The binder covers a surface of protein E6 where a helix runs beside a hydrophobic patch formed largely by loop and strand residues, with several arginines around the rim. The target comes from human papillomavirus 40, and the binder is a 64-residue minibinder. All structures and outcomes here are computed, so every judgement of binding describes a predicted interface that no experiment has tested.

Target sequence: MSARCGSQARTLYELCDQCNITLPTLQIDCVFCKTVLKTAEVLAFAFRELYVVWRDDFPHAACPRCLDLHGKVNQYRNFRYAAYAPTVEEETGLTILQVRIRCCKCHKPLSPVEKTNHIVKKTQFFKLKDSWTGYCLHCWKKCMEKGQRSETLC

Starting binder: NSEYFLNPEEFEQERLEFAMDIFARRHGISVSEITPEEIEKLKQKAKNPGYFEQIFKELREERQ

At the start, the binder's N-terminal loop lies across target Leu50, Tyr51, His70, Arg100 and Arg102. From binder helix 1, Phe11 sits among target Phe32, Leu69, His70 and Val73, while Phe18 meets Val73, Tyr76 and Arg77. Binder helix 3 follows the target helix from Arg65 to Tyr76. Each trial is made on, and compared with, the best design so far, called the baseline.

Trial 1 makes the replacement E53Y in helix 3, and predicted affinity is essentially unchanged. Binder Glu53 lies against target Arg65 and forms a salt bridge with it. The tyrosine instead hydrogen-bonds to the Arg65 backbone and to target Asp68, and leans on Lys72. These gains may simply offset the losses, which include the salt bridge from binder Glu12 to target Arg55. The starting design stays as the baseline.

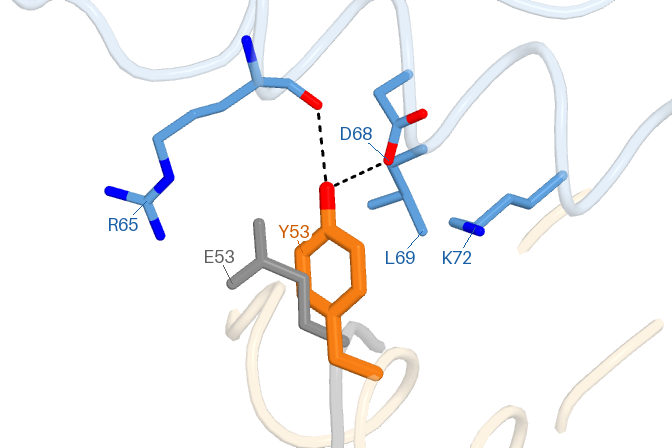
E53Y beside target Arg65, Asp68, Leu69 and Lys72, with the old side chain in gray, the new one in orange and target residues in blue. Dashes in these pictures mark polar contacts in a single prediction; some don't hold up in repeat predictions, and the text doesn't count them.

Trial 2, F5Y/L6S in the N-terminal loop, gives a poorer predicted binder and is not kept. Binder Phe5 touches target Leu50, whereas Tyr5, in a shifted pose, also reaches Phe32, Phe45, Val53 and His70 and hydrogen-bonds to the Tyr51 backbone. Binder Ser6 exchanges the leucine's packing against target His70 for hydrogen bonds. Losing a nonpolar side chain may outweigh the new contacts, though the two replacements cannot be judged separately.

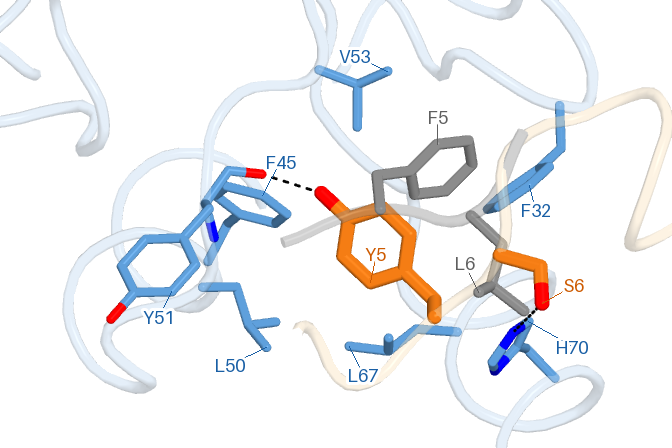
F5Y/L6S with target Phe32, Phe45, Leu50, Tyr51, Val53, Leu67 and His70, the old binder overlaid on the new pose.

With L6G alone in trial 3, predicted affinity decreases. Binder position 6 loses its contact with target His70, and the glycine only grazes Val53. Glycine offers no side chain to bury and makes a loop more flexible, and either effect could account for the result. Leu6 stays.

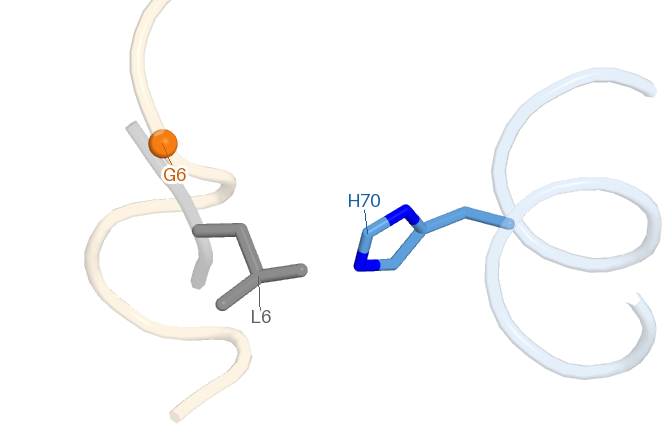
L6G next to target His70.

Trial 4 combines N1F at the binder's N-terminus with I22V in helix 1, and the pair is inferior by the score. Binder Asn1 hardly reaches target Tyr51, while Phe1 rests against both Tyr51 and Arg10. The shorter Val22 gives up the isoleucine's faint contact with target Tyr76, and nearby binder Phe18 comes away from target Val73. Looser packing along the target helix may cost more than the terminal ring adds. Neither replacement is carried forward.

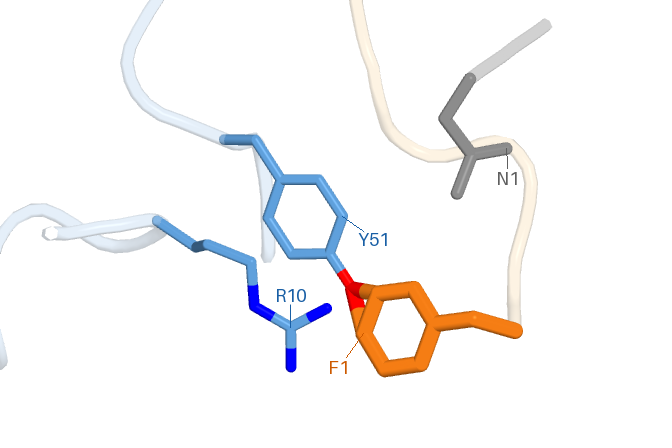
N1F with target Arg10 and Tyr51, the old binder overlaid on the new pose.

In trial 5, R63F near the end of helix 3 yields a poorer predicted binder. Arginine and phenylalanine both lie against target Leu153, so the ring finds no new partner. Elsewhere, binder Leu59 loses target Tyr76 and binder Tyr4 loses target Tyr51, which may explain the drop despite new hydrogen bonds at the N-terminus. The baseline keeps Arg63.

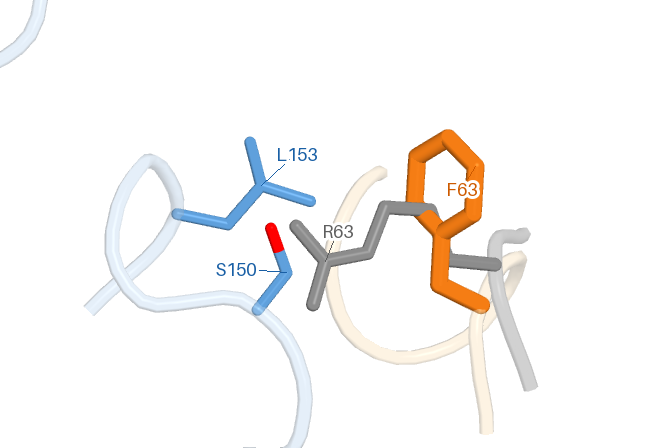
R63F near target Ser150 and Leu153.

Trial 6 introduces E17W/E53W, and predicted affinity decreases. Binder Trp17 lies against target Arg77 and Trp53 spreads over target Arg65, Asp68, Leu69 and Lys72, but each takes the place of a salt-bridging glutamate. The pose shifts, and the bridges from binder Glu12 to target Arg55 and from binder Asp21 to target Arg77 also break. The added bulk seems a poor exchange for so much charge pairing, and the pair is dropped.

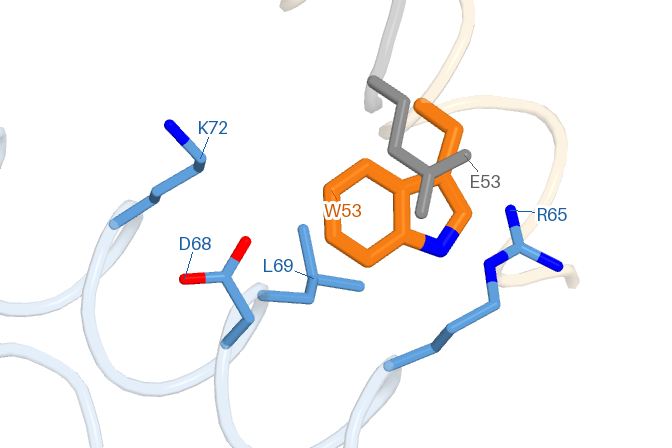
E53W with target Arg65, Asp68, Leu69 and Lys72.

E53D, in trial 7, is inferior by the score. The aspartate keeps the salt bridge to target Arg65 but, being one methylene shorter, no longer lies along that side chain. Binder Phe18 also loses target Tyr76, and binder Phe56 loses target Leu69. Since uncharged tyrosine holds level at position 53, reach and packing appear to matter there at least as much as charge. Glu53 is retained.

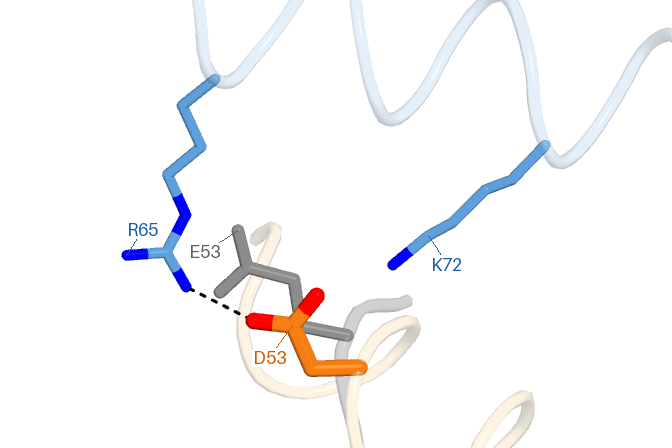
E53D with target Arg65 and Lys72.

Trial 8 makes F56D in helix 3, and predicted affinity decreases sharply. In the baseline, binder Phe56 nestles among target Leu69, Lys72 and Val73. The variant cannot be placed reliably on the target, so its contacts are unknown. A likely cause is that a small charged group, costly to strip of water, replaces a ring covering a largely nonpolar surface. The replacement is discarded.

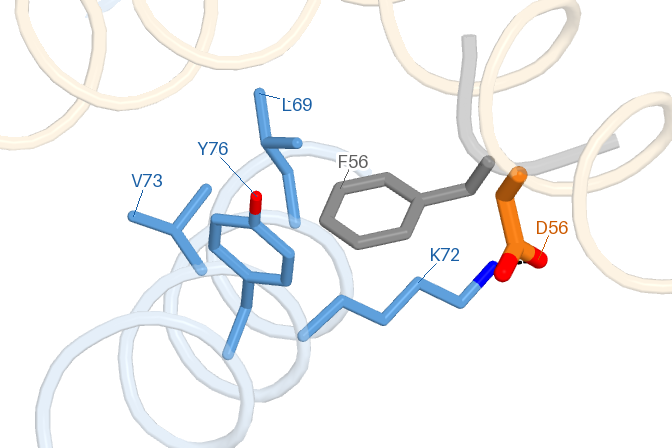
F56D with target Leu69, Lys72, Val73 and Tyr76.

Trial 9, L6Y/F11T, produces a far poorer predicted binder and leaves the baseline as it is. Before the change, binder Leu6 touches target His70, and binder Phe11 spans target Phe32, Leu69, His70 and Val73. Afterwards there is no trustworthy model of the complex. Threonine is probably too small and polar to fill the phenylalanine's place, but the larger residue at position 6 may share the blame.

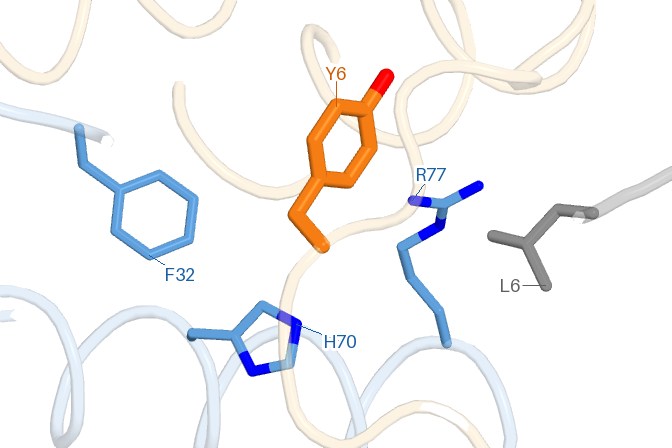
L6Y with target Phe32, His70 and Arg77, the old binder overlaid on the new pose.

The E12D/F56Y variant of trial 10 is far inferior by the score and is set aside. One replacement shortens the binder acid that pairs with target Arg55, and the other adds a hydroxyl to the ring lying on target Leu69, Lys72 and Val73. Both are chemically modest, yet the binding pose becomes uncertain, leaving no contacts to show whether one or both are responsible.

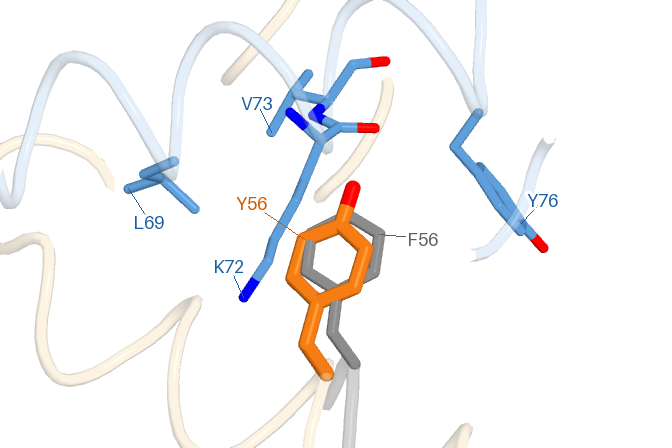
F56Y with target Leu69, Lys72, Val73 and Tyr76.

Trial 11 places E3Q in the N-terminal loop, and predicted affinity increases. Binder Glu3 rests against target Arg100 in a salt bridge, whereas Gln3 uses its backbone to hydrogen-bond with target Arg102. Removing the charge may free the loop to settle more favorably, which suggests that an acid beside an arginine is not always the best choice. The E3Q design becomes the baseline.

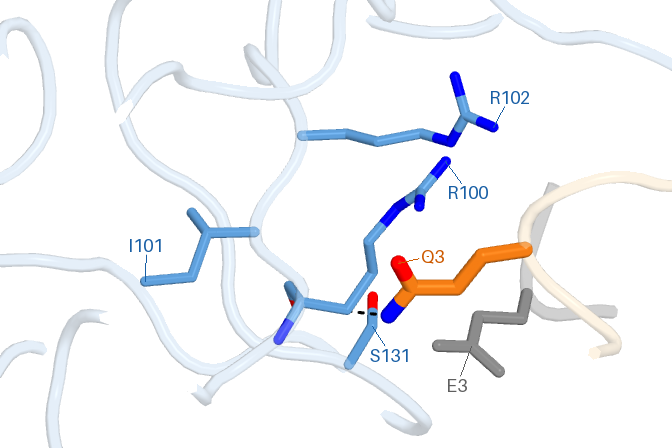
E3Q with target Arg100, Ile101, Arg102 and Ser131.

R63N, in trial 12, leaves the design about level by the score. In this baseline binder Arg63 only brushes target Leu153, and the asparagine has no consistent partner, so there seems to be little to lose. Other contacts rearrange with no net benefit, and the replacement is not adopted.

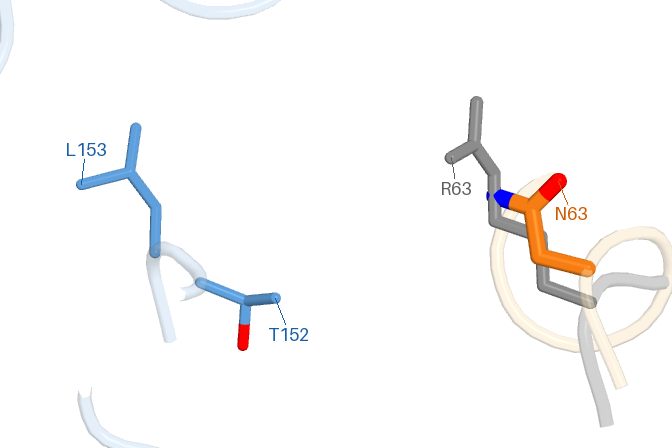
R63N near target Thr152 and Leu153.

Trial 13 makes Y4E, and the result is a better predicted binder. In the baseline, binder Tyr4 lies against target Glu49, Tyr51 and Arg100, with a main-chain hydrogen bond to Tyr51 and a further hydrogen bond to Arg100. Glu4 leaves all of these for a salt bridge with target Arg55. Binder Phe5 gains contact with target Leu50 and His107 and a backbone hydrogen bond to His70, while binder Gln3 lets go of target Arg102. The benefit plausibly comes from the new charge pair and the reseated loop together. Y4E joins E3Q in the baseline.

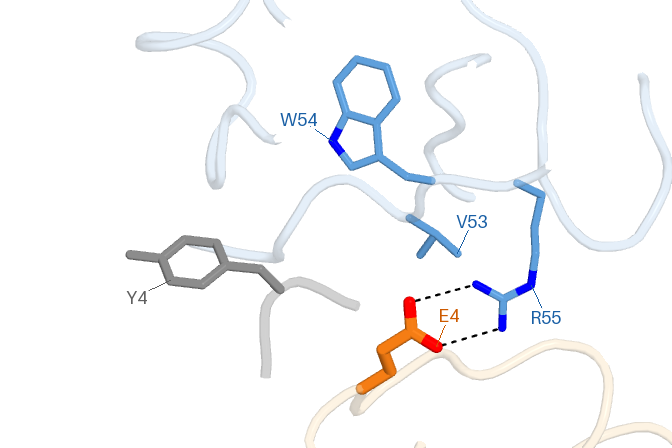
Y4E with target Val53, Trp54 and Arg55, the old binder overlaid on the new pose.

With E17L/F52L in trial 14, predicted affinity increases slightly. Binder Leu17 stays against target Arg77 without the former salt bridge, and binder Glu14, a helical turn away, takes over that pairing. Binder Leu52 touches target Leu69 as the phenylalanine does, and binder Leu6 gains target Leu50. Arg77 thus has both a nonpolar neighbor and an acidic partner, which may help, although the small gain cannot be assigned to either replacement. Both are carried forward.

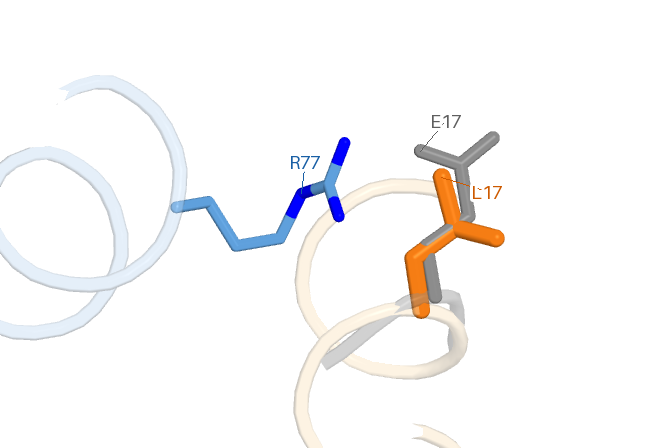
E17L beside target Arg77.

Trial 15 puts G50Y/F56Y into helix 3, and predicted affinity stays about the same. Binder Gly50 scarcely meets target Arg65, whereas Tyr50 lies against it and forms a hydrogen bond. Binder Tyr56 keeps target Lys72 but leaves Leu69 and Val73 for Leu153, hydrogen-bonding to that residue's backbone and to target Lys105. Gains and losses appear to cancel, and the pair is not kept. Tyrosine at position 56 is therefore tolerated in some settings, but both the baseline and the accompanying replacement differ from trial 10, so that loss cannot be pinned on E12D.

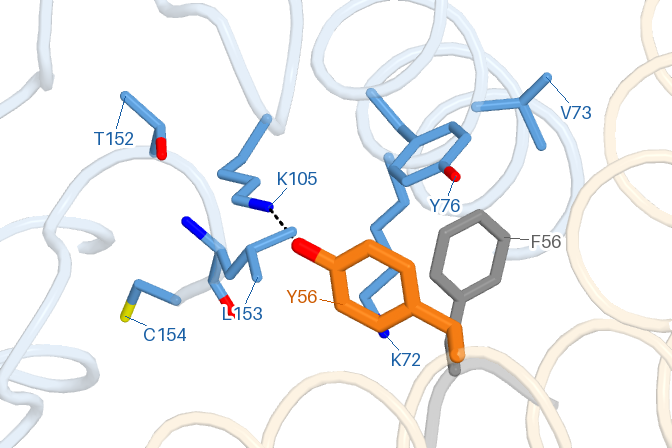
F56Y with target Lys72, Val73, Tyr76, Lys105, Thr152, Leu153 and Cys154.

The best design overall is that of trial 14, which carries E3Q/Y4E/E17L/F52L. It is a far better predicted binder than the start, and its interface is modelled with confidence.

Final binder: NSQEFLNPEEFEQERLLFAMDIFARRHGISVSEITPEEIEKLKQKAKNPGYLEQIFKELREERQ

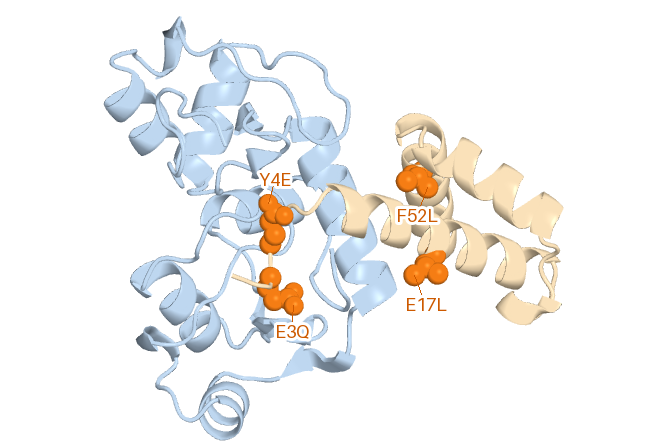
The whole final complex, with the target in pale blue, the binder in pale orange and the side chains of E3Q/Y4E/E17L/F52L as orange spheres.

The predictions favor a binder that covers the middle of this site with large nonpolar side chains. In the loop, binder Phe5 meets target Leu50, His70, Arg102 and His107, and binder Leu6 sits among target Phe32, Phe45, Leu50, Leu67 and His70. Binder Phe11 and Phe56 share target Leu69 and Val73, with a leucine sufficient at neighboring position 52, while binder Phe18, Ile22 and Leu59 gather around target Tyr76.

At the rim, they favor glutamates placed to reach particular arginines: binder Glu4 and Glu9 for target Arg55, Glu14 for Arg77, and Glu53 for Arg65, where tyrosine does about as well. Neutral glutamine is preferred to glutamate at binder position 3, and leucine is accommodated at 17. The changes to avoid are aspartate at 56 or 53, glycine at 6, phenylalanine at 63 and, on the evidence of paired replacements only, small polar residues at 6 or 11 and tryptophans at both 17 and 53. Extra aromatic contacts at the edges bring no predicted gain in these variants, so the nonpolar center and its flanking charge pairs come first.